# Reading a Greasy Strand Ringed by Charge

Some binding sites are all grease, and others are all charge. This one mixes the two. A strand of the target offers its backbone for pairing, with small and medium greasy side chains along it. Aromatic rings sit nearby on a helix and a loop, and acidic residues lie close to a lysine. A binder has to bury its oily side chains without stranding a charge, and put each charge beside its opposite.

The target is the regulatory subunit of cAMP-dependent protein kinase from Desulfobacteraceae, possibly a single domain of it. The binder is a 77-residue miniprotein. Everything here, structures and outcomes alike, is computed, not measured: these are in silico predictions of binding, drawn from a model's interface score.

Target sequence: MSQELELLKKNTIFSSLEPADLKHLGSLMEPFDVQEGETLANRGEEAARFFILASGTLLVAMDGGKALVMEHPGDFIAMEILSSKGKYTSTVKALEQGLVFAIQRNDFIALIQEDSPMADQIMYQWRIFLEDTAPFVEQEEATGFEYHY

Starting binder: MKVIFELKDGELTIDIDRETGKMTVTFEGDNPNIEVYKESDSKAKEQIFYVGNKKVEYRLINGRKYFDVEDYKPEKQ

This is the structural model for those sequences.
């Protein structure tokens, strides 16, 4: 089993996908090493990539002095960093040397818009994930941000 | 692990020792320049730290560490 598939199976959004669908999603994952202090995404810039953590630790610094730590292999960093206008709402920075996989945003969006059993399963699991984490994220309503994918 | 907030009036650092769970919270500001060390068990589900003119809230939600930093002005002396 490749590293990409192993990571996808650790993430509850993707872990229930059929083997062929996991292979398809895995084919979109491109690895790169990160160094301590390296910035992966800047708040306010056009969002080109989402991330899956393989090793190391990422900080997601949100507006208003809020931050969260992504430190579990398989963590998928997408909803915490994307606005409805396709710009990053957070800055993502590596807190230590590690390995991440990048997925091009357009590839992922196209995948979940295919109106397929795979896309339906991903969107179903994604909504459950959002419900579990929404109390912390949804406290920032001053700007009227919405998550659209 | 070290979490750094670059704020308008200074830099706040939260240093977490993963082996012990100890958090060391430091603020280095321009004016006033106040440094405060506080120790806490980072495995607790909620903690609040007051460091210089900052209030730092830590929460553990679904296995993830969240931090919320805001200005804090104590009541008049």
């Amino acid at each position: 089993m490749s590293q990409e598939l192993e990571l996808l199976k650790k993430n509850t959004i993707f872990s229930s996908l059929e083997p062929a669908d996991l292979k398809h999603l895995g084919s979109l994952m491109e690895p790169f090493d990160v160094q301590e202090g390296e910035t992966l995404a800047n708040r306010g810039e056009e969002a080109a990539r989402f991330f899956i953590l393989a090793s190391g630790t990422l900080l997601v610094a949100m507006d208003g002095g809020k931050a969260l730590v992504m430190e579990h292999p398989g963590d998928f960093i997408a909803m915490e960093i994307l606005s409805s206008k396709g710009k990053y709402t957070s800055t993502v920075k590596a807190l230590e040397q590690g390995l991440v996989f990048a997925i091009q945003r357009n590839d992922f969006i196209a995948l979940i818009q295919e109106d397929s059993p795979m896309a339906d399963q991903i969107m179903y699991q994604w909504r459950i994930f959002l419900e579990d984490t929404a109390p912390f994220v949804e406290q920032e309503e001053a700007t009227g941000f919405e998550y659209h994918y | 692990m070290k979490v750094i907030f670059e704020l308008k009036d200074g830099e706040l650092t939260i240093d977490i020792d993963r082996e012990t769970g100890k958090m060391t919270v430091t603020f280095e500001g321009d004016n006033p320049n106040i440094e405060v060390y506080k120790e806490s068990d980072s495995k607790a589900k909620e903690q609040i730290f007051y460091v210089g003119n900052k209030k730092v809230e830590y929460r553990l939600i679904n296995g993830r560490k969240y931090f919320d930093v805001e200005d804090y002005k104590p009541e008049k002396q």

In the starting model, two binder strands do most of the work. Strand 7 pairs with the target through backbone hydrogen bonds from Lys65, Phe67 and Val69 to the target's Val69, Ala67 and Gly65. Strand 1 lays Met1, Val3 and Phe5 over greasy target residues, including Leu59 and Leu95. Binder Arg18, in a loop, reaches the target's Thr57, Glu71 and Glu96. This design is the first reference, and each mutant is compared with the best design so far.

## Strand 7 along the target's strand

The first mutant carries Tyr66→Met/Asp68→Glu, both on strand 7. It scores about level with the reference, which stays. Met66 keeps Tyr66's contacts with the target's Leu68 and Phe136. Glu68 still lies against the target's Lys66, though the modelled salt bridge is gone. The likely reason for the tie is that both replacements keep the broad character of the originals, one greasy and one acidic.

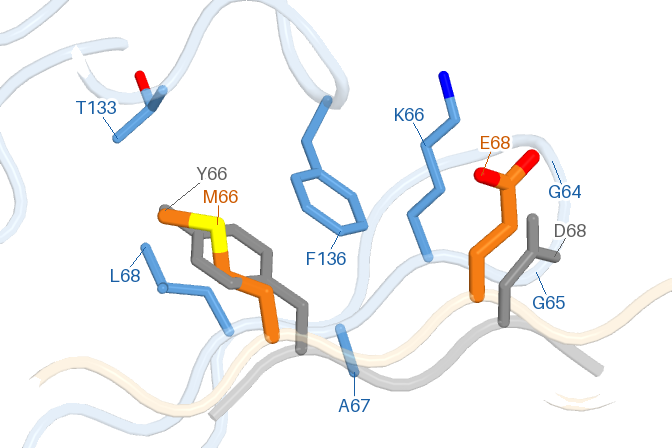
Tyr66→Met/Asp68→Glu, with the old side chains gray, the new ones orange and target residues including Lys66, Leu68 and Phe136 blue. The close-ups each come from a single predicted structure, whose polar contacts are dashed; the text follows the consensus of the predictions, so the two can differ.

Next come Lys54→Tyr on strand 6 and Val69→Ile on strand 7. This mutant is superior by the score, and both edits are carried forward in the new reference. Residue 54 has no steady target contact before or after, and residue 69 keeps its backbone hydrogen bond to the target's Gly65. Elsewhere, binder Phe5 now meets the target's Leu59, while Met1 loses the target's Val69. These contacts hardly explain the gain, and the two edits cannot be told apart.

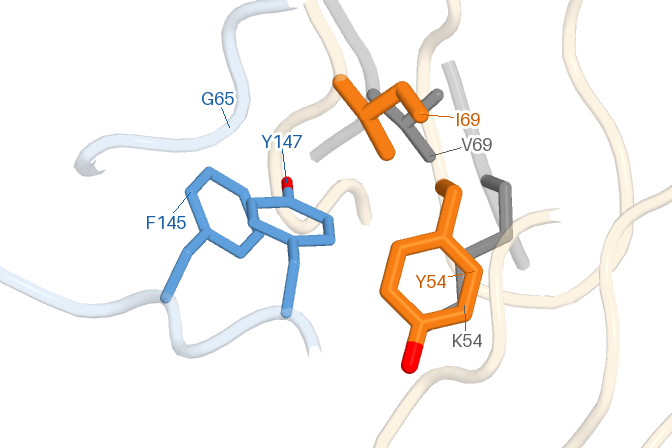
Val69→Ile and Lys54→Tyr, with the target's Gly65, Phe145 and Tyr147.

## Strand 1 and its neighbors

Lys2→Leu/Ile4→Leu changes two strand 1 positions at the fringe of the interface. The calculation disfavors it, and the reference stands. Residue 2 only grazes the target's Leu95 in both versions, and Leu4 loses a similarly light touch on Leu59. Differences this small do not account for the result.

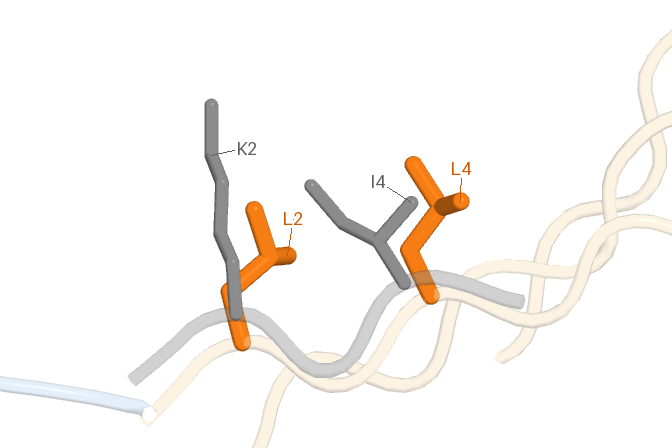
Lys2→Leu/Ile4→Leu, where no target residue is close enough to be drawn.

Phe5→Tyr/Lys65→Tyr pairs an edit on strand 1 with one on strand 7. It is predicted to bind much more weakly, so neither edit is kept. Tyr5 has only loose contact where Phe5 sat firmly against the target's Leu59 and Ala67. Tyr65 keeps the backbone hydrogen bond to the target's Val69 but loses the salt bridge to Glu71. A plausible reason is that tyrosine lacks the positive charge that answers this glutamate, though the share of each edit is unknown.

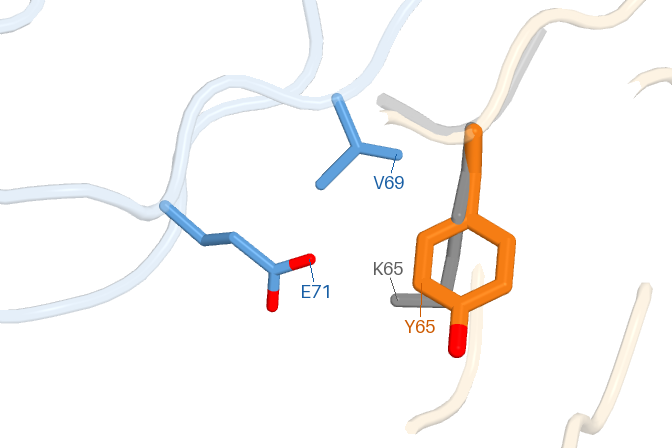
Lys65→Tyr, with the target's Val69 and Glu71.

Ile61→Phe/Phe67→Lys touches strand 6 and strand 7. The calculation strongly disfavors it, and the reference remains. In the reference, Ile61 rests on the target's Phe136, and Phe67 holds the target's Ala67 through its backbone. The model finds no reliable placement for the mutant, so its contacts cannot be compared. One possible cause is the swap of a greasy ring for a charged chain at 67, but the larger ring at 61 came with it.

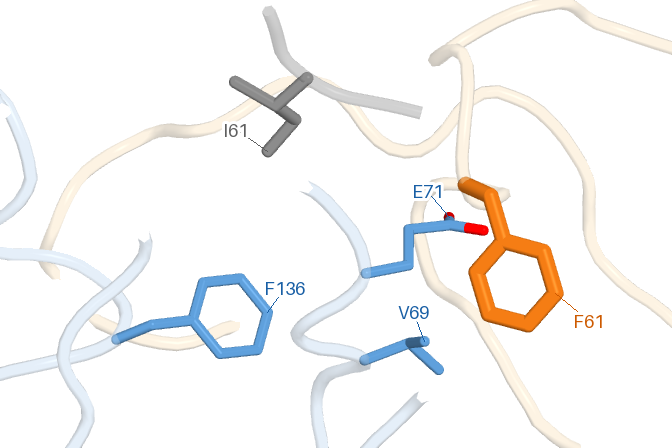
Ile61→Phe, with the variant laid onto the earlier design's pose, near the target's Val69, Glu71 and Phe136.

## The acidic loop and the greasy patch beside it

Arg64→Glu/Asp71→Glu sits near the end of strand 7. This mutant is inferior by the score and is set aside. Arg64 contacts the target's Leu68, hydrogen-bonds to the backbone of Val69 and forms a salt bridge with Asp75. Glu64 still touches Leu68 and gains a hydrogen bond to His72, but now lies near Asp75 with the same charge. That repulsion probably contributes to the loss. Residue 71 has no steady target contact in either version.

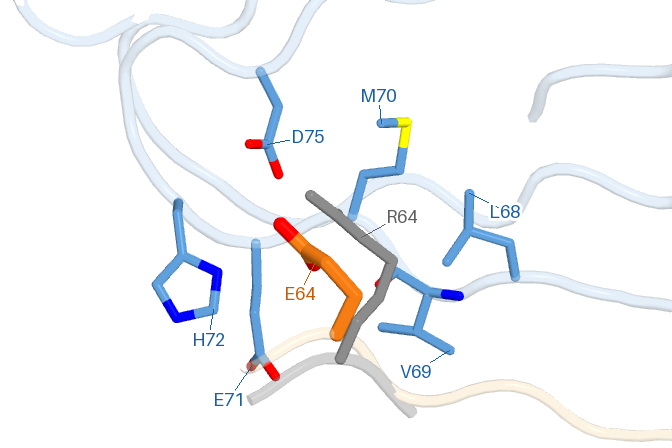
Arg64→Glu, with target residues including Leu68, His72 and Asp75.

Met1→Phe/Val3→Asp places a ring and an acid on strand 1. It is expected to reduce affinity by a wide margin, and the reference holds. Phe1 reaches more of the target than Met1 did, adding Thr57 and Val69 to Leu95. Asp3 stays against Leu59, adds Leu95 and forms a salt bridge with Lys93. More contacts do not mean a better score here, perhaps because a charged side chain pays a price for sitting among greasy ones.

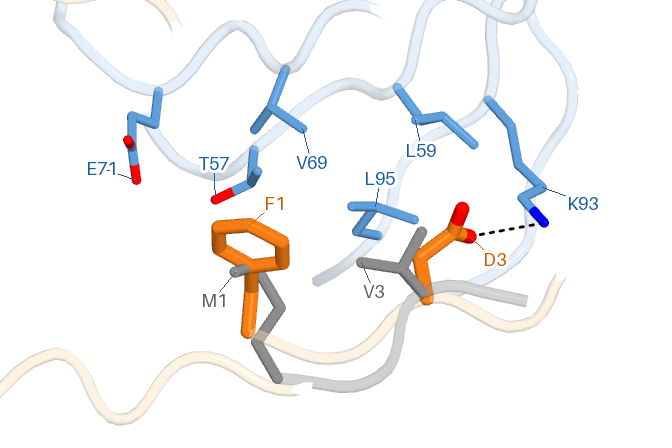
Met1→Phe/Val3→Asp, with target residues including Leu59, Lys93 and Leu95.

Arg64→Asn/Glu70→Trp returns to strand 7. It is predicted to destabilize the complex severely and is not adopted. Asn64 touches the target's Leu68 and Met70 and hydrogen-bonds to His72, but the salt bridge to Asp75 is lost. Trp70 makes only slight contact with Phe145, where Glu70 had no steady partner. The loss of positive charge at 64 is a reasonable suspect, although the tryptophan may also contribute.

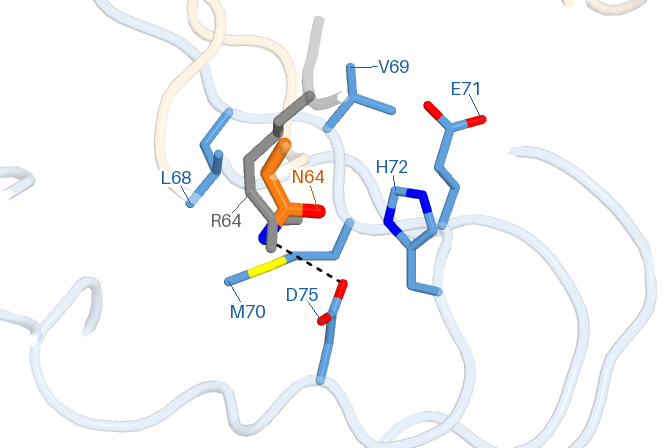
Arg64→Asn, with target residues including Leu68, His72 and Asp75.

## The flanks and the paired strands

Glu6→Ile/Ile61→Leu combines strand 1 and strand 6. By the score it is practically even with the reference, which stays in place. Residue 6 has no steady target contact in either version. Leu61 no longer holds the target's Phe136, and binder Arg59 lets go of the same ring. The contacts alone would suggest a penalty, and they do not explain why none appears.

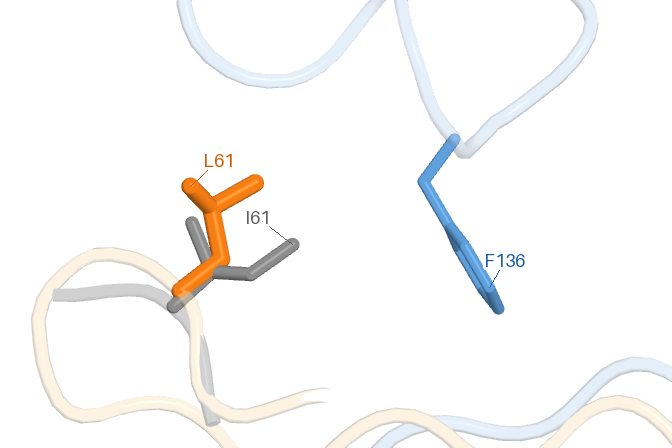
Ile61→Leu, with the target's Phe136.

Lys2→His/Glu70→Lys changes two peripheral positions. The calculation sees no real difference, so the reference is unchanged. His2 grazes the target's Leu95 much as Lys2 did. Lys70 comes near the target's Lys66, an unfavorable pairing, but forms a salt bridge with Glu140. These opposing charge effects may roughly cancel.

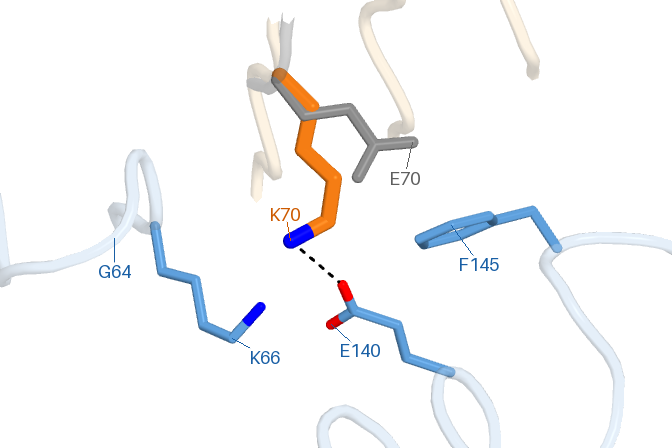
Glu70→Lys, with the old binder laid onto the new pose, near target residues including Lys66 and Glu140.

Phe67→Gln/Asp71→Glu lies entirely on strand 7. It is predicted to bind far more weakly, and neither edit is retained. The reference's Phe67 joins the target's Ala67 by a backbone hydrogen bond, while Asp71 has no steady contact. The mutant again has no dependable modelled position. Replacing a greasy ring with a polar chain may be part of the trouble, but the second edit is not separated from it.

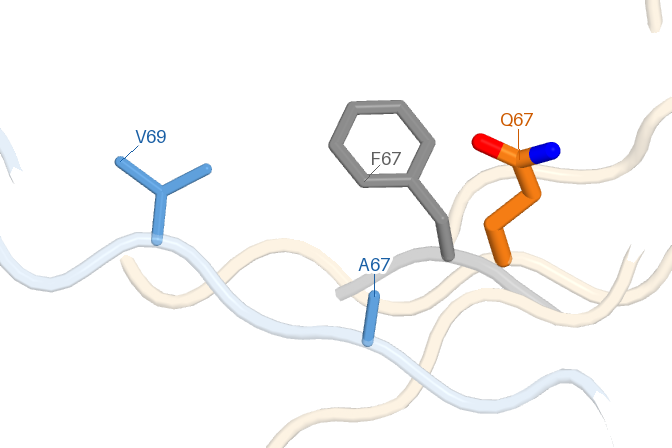
Phe67→Gln, with the variant laid onto the earlier design's pose, near the target's Ala67 and Val69.

Leu7→Met/Ile69→Gln edits strands 1 and 7. This mutant is disfavored by the calculation, and the reference stays. Residue 7 has no steady target contact in either form. Gln69 keeps the backbone hydrogen bond to the target's Gly65 and also lies against that glycine. Meanwhile, binder Phe5 loses Leu59 and binder Arg64 loses Leu68. Trading a greasy side chain for a polar one at 69 may weaken the fit.

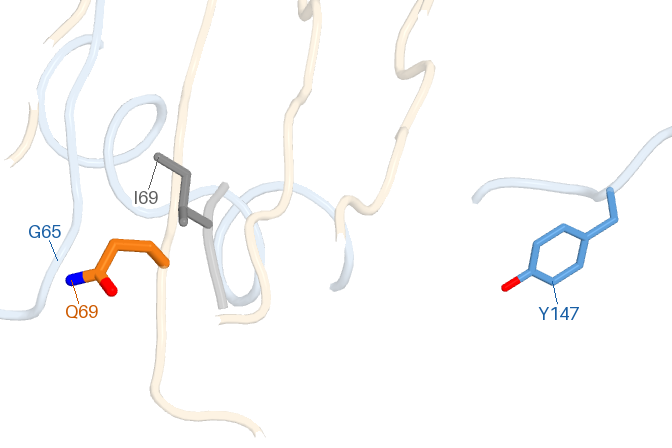
Ile69→Gln, with the target's Gly65 and Tyr147.

Lys65→Glu/Phe67→Leu alters two of the strand 7 residues that pair with the target. It is expected to reduce affinity sharply, and it goes no further. In the reference, Lys65 bonds to the target's Val69 through its backbone and to Glu71 through its charge. The model does not place the mutant with confidence. Putting glutamate where lysine faces a glutamate would likely cause repulsion, though the loss of the ring at 67 is a second candidate.

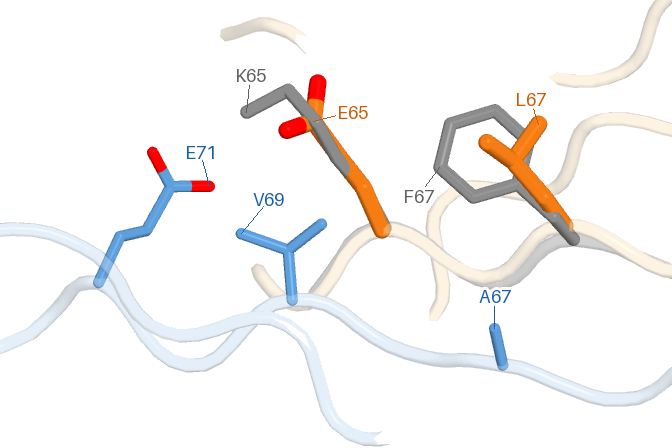
Lys65→Glu/Phe67→Leu, with the variant laid onto the earlier design's pose, near the target's Ala67, Val69 and Glu71.

## Strand 1 over Leu59 and Val69

Val3→Met/Ile34→Glu joins a strand 1 edit to one on strand 4, away from the target. It is predicted to stabilize the complex, and both edits pass into the new reference. Val3 touches the target's Leu59; Met3 touches Leu59 and Val69, and binder Met1 also meets Val69. Residue 34 has no steady target contact in either form. Methionine's longer greasy chain plausibly helps, but the glutamate's effect is not isolated.

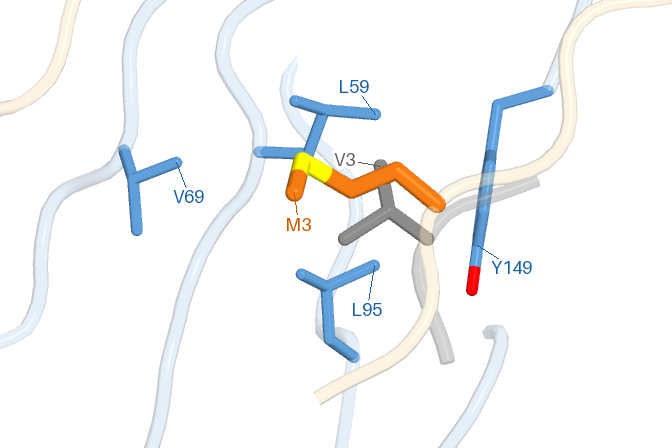
Val3→Met, with target residues including Leu59 and Val69.

Met3→Ile/Ile69→Val trims two greasy side chains, on strands 1 and 7. It is inferior by a large margin, and the reference keeps Met3 and Ile69. Ile3 retains the target's Leu59 but loses Val69. Val69 of the binder keeps its backbone bond to Gly65 but gives up Phe145, which Ile69 reaches in this reference. Less greasy reach at both positions is the simplest reading.

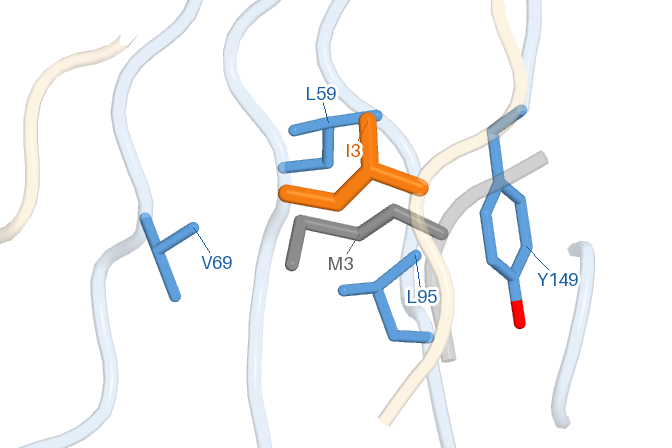
Met3→Ile, with target residues including Leu59 and Val69.

Glu6→Asp/Arg59→Pro acts on strands 1 and 6. It is predicted to bind much more weakly, leaving the reference as it was. Glu6 in this reference has a backbone hydrogen bond with the target's His148, which Asp6 lacks. Pro59 still rests on Phe136, as Arg59 did. Proline's rigid ring often suits a strand poorly, which may matter more than the surviving contact.

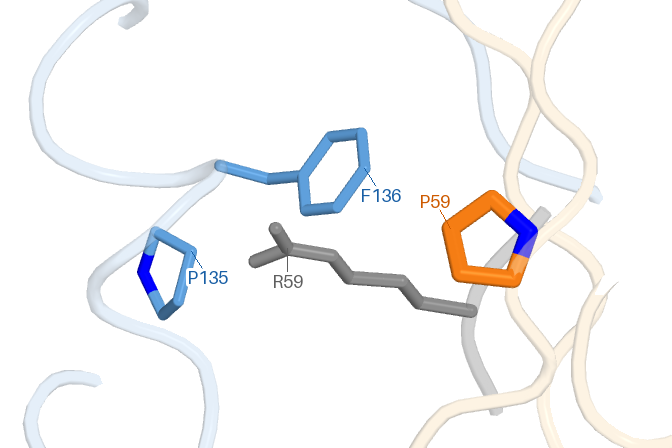
Arg59→Pro, with the target's Pro135 and Phe136.

Met3→Val/Tyr54→Lys restores the starting residues at both positions. The mutant is predicted to bind more weakly, and Met3 and Tyr54 stay. Val3 keeps the target's Leu59 but loses Val69, while Lys54 loses the contact that Tyr54 makes with Phe145 in this reference. Less greasy and aromatic surface would fit the drop, with the blame unassigned between the two.

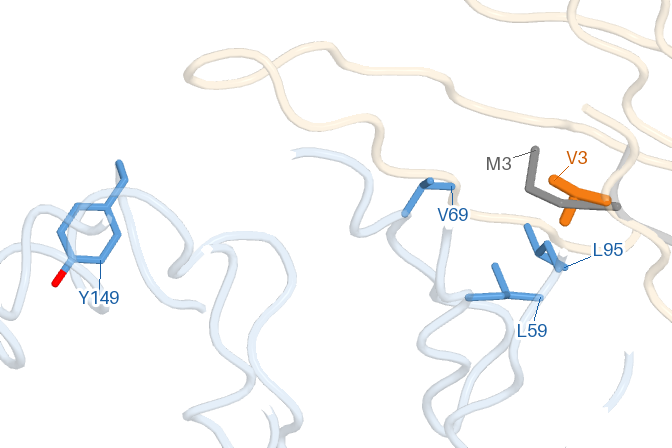
Met3→Val, with target residues including Leu59 and Val69.

## The whole interface

The best design overall is therefore the starting binder with Lys54→Tyr, Val69→Ile, Val3→Met and Ile34→Glu. It is predicted to bind far more tightly than the start.

Final binder: MKMIFELKDGELTIDIDRETGKMTVTFEGDNPNEEVYKESDSKAKEQIFYVGNYKVEYRLINGRKYFDIEDYKPEKQ

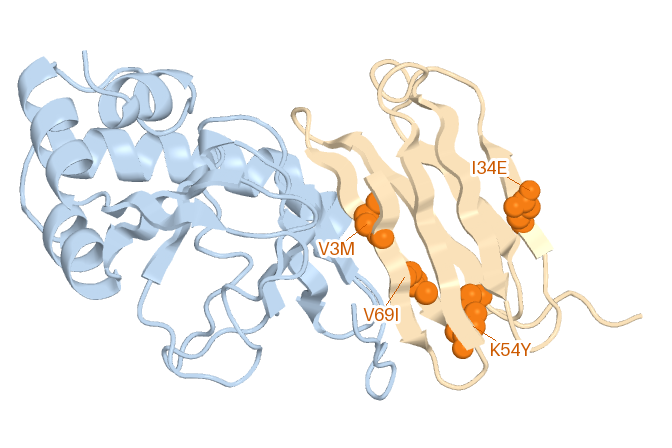
The whole final complex, with the target pale blue, the binder pale orange and the side chains that differ from the start shown as orange spheres.

## What this target wants from a binder

The predictions favor two binder strands with different jobs. Strand 1 supplies grease. Position 3 does best with methionine, which spans the target's Leu59 and Val69; valine, isoleucine and aspartate all appear in weaker mutants. Phenylalanine at 5 is worth keeping, although tyrosine was tried only alongside another edit.

Strand 7 pairs with the target's backbone and places the charges. Positions 64 and 65 favor positive side chains near the target's Asp75 and Glu71, and every replacement there sits in a losing pair. Acids are the clearest thing to avoid at both. Phenylalanine at 67 looks important, since lysine, glutamine and leucine all accompany large losses, though never alone. Position 69 favors isoleucine over valine or glutamine, with the same caution.

Other places are more forgiving. Methionine at 66, glutamate at 68, leucine at 61, and histidine at 2 with lysine at 70 cost little or nothing. Tyrosine at 54 is favored near Phe145, and proline at 59 is best avoided, though neither was tested alone. The broader lesson is to match grease with grease and charge with its opposite, and not to trust a longer list of contacts by itself.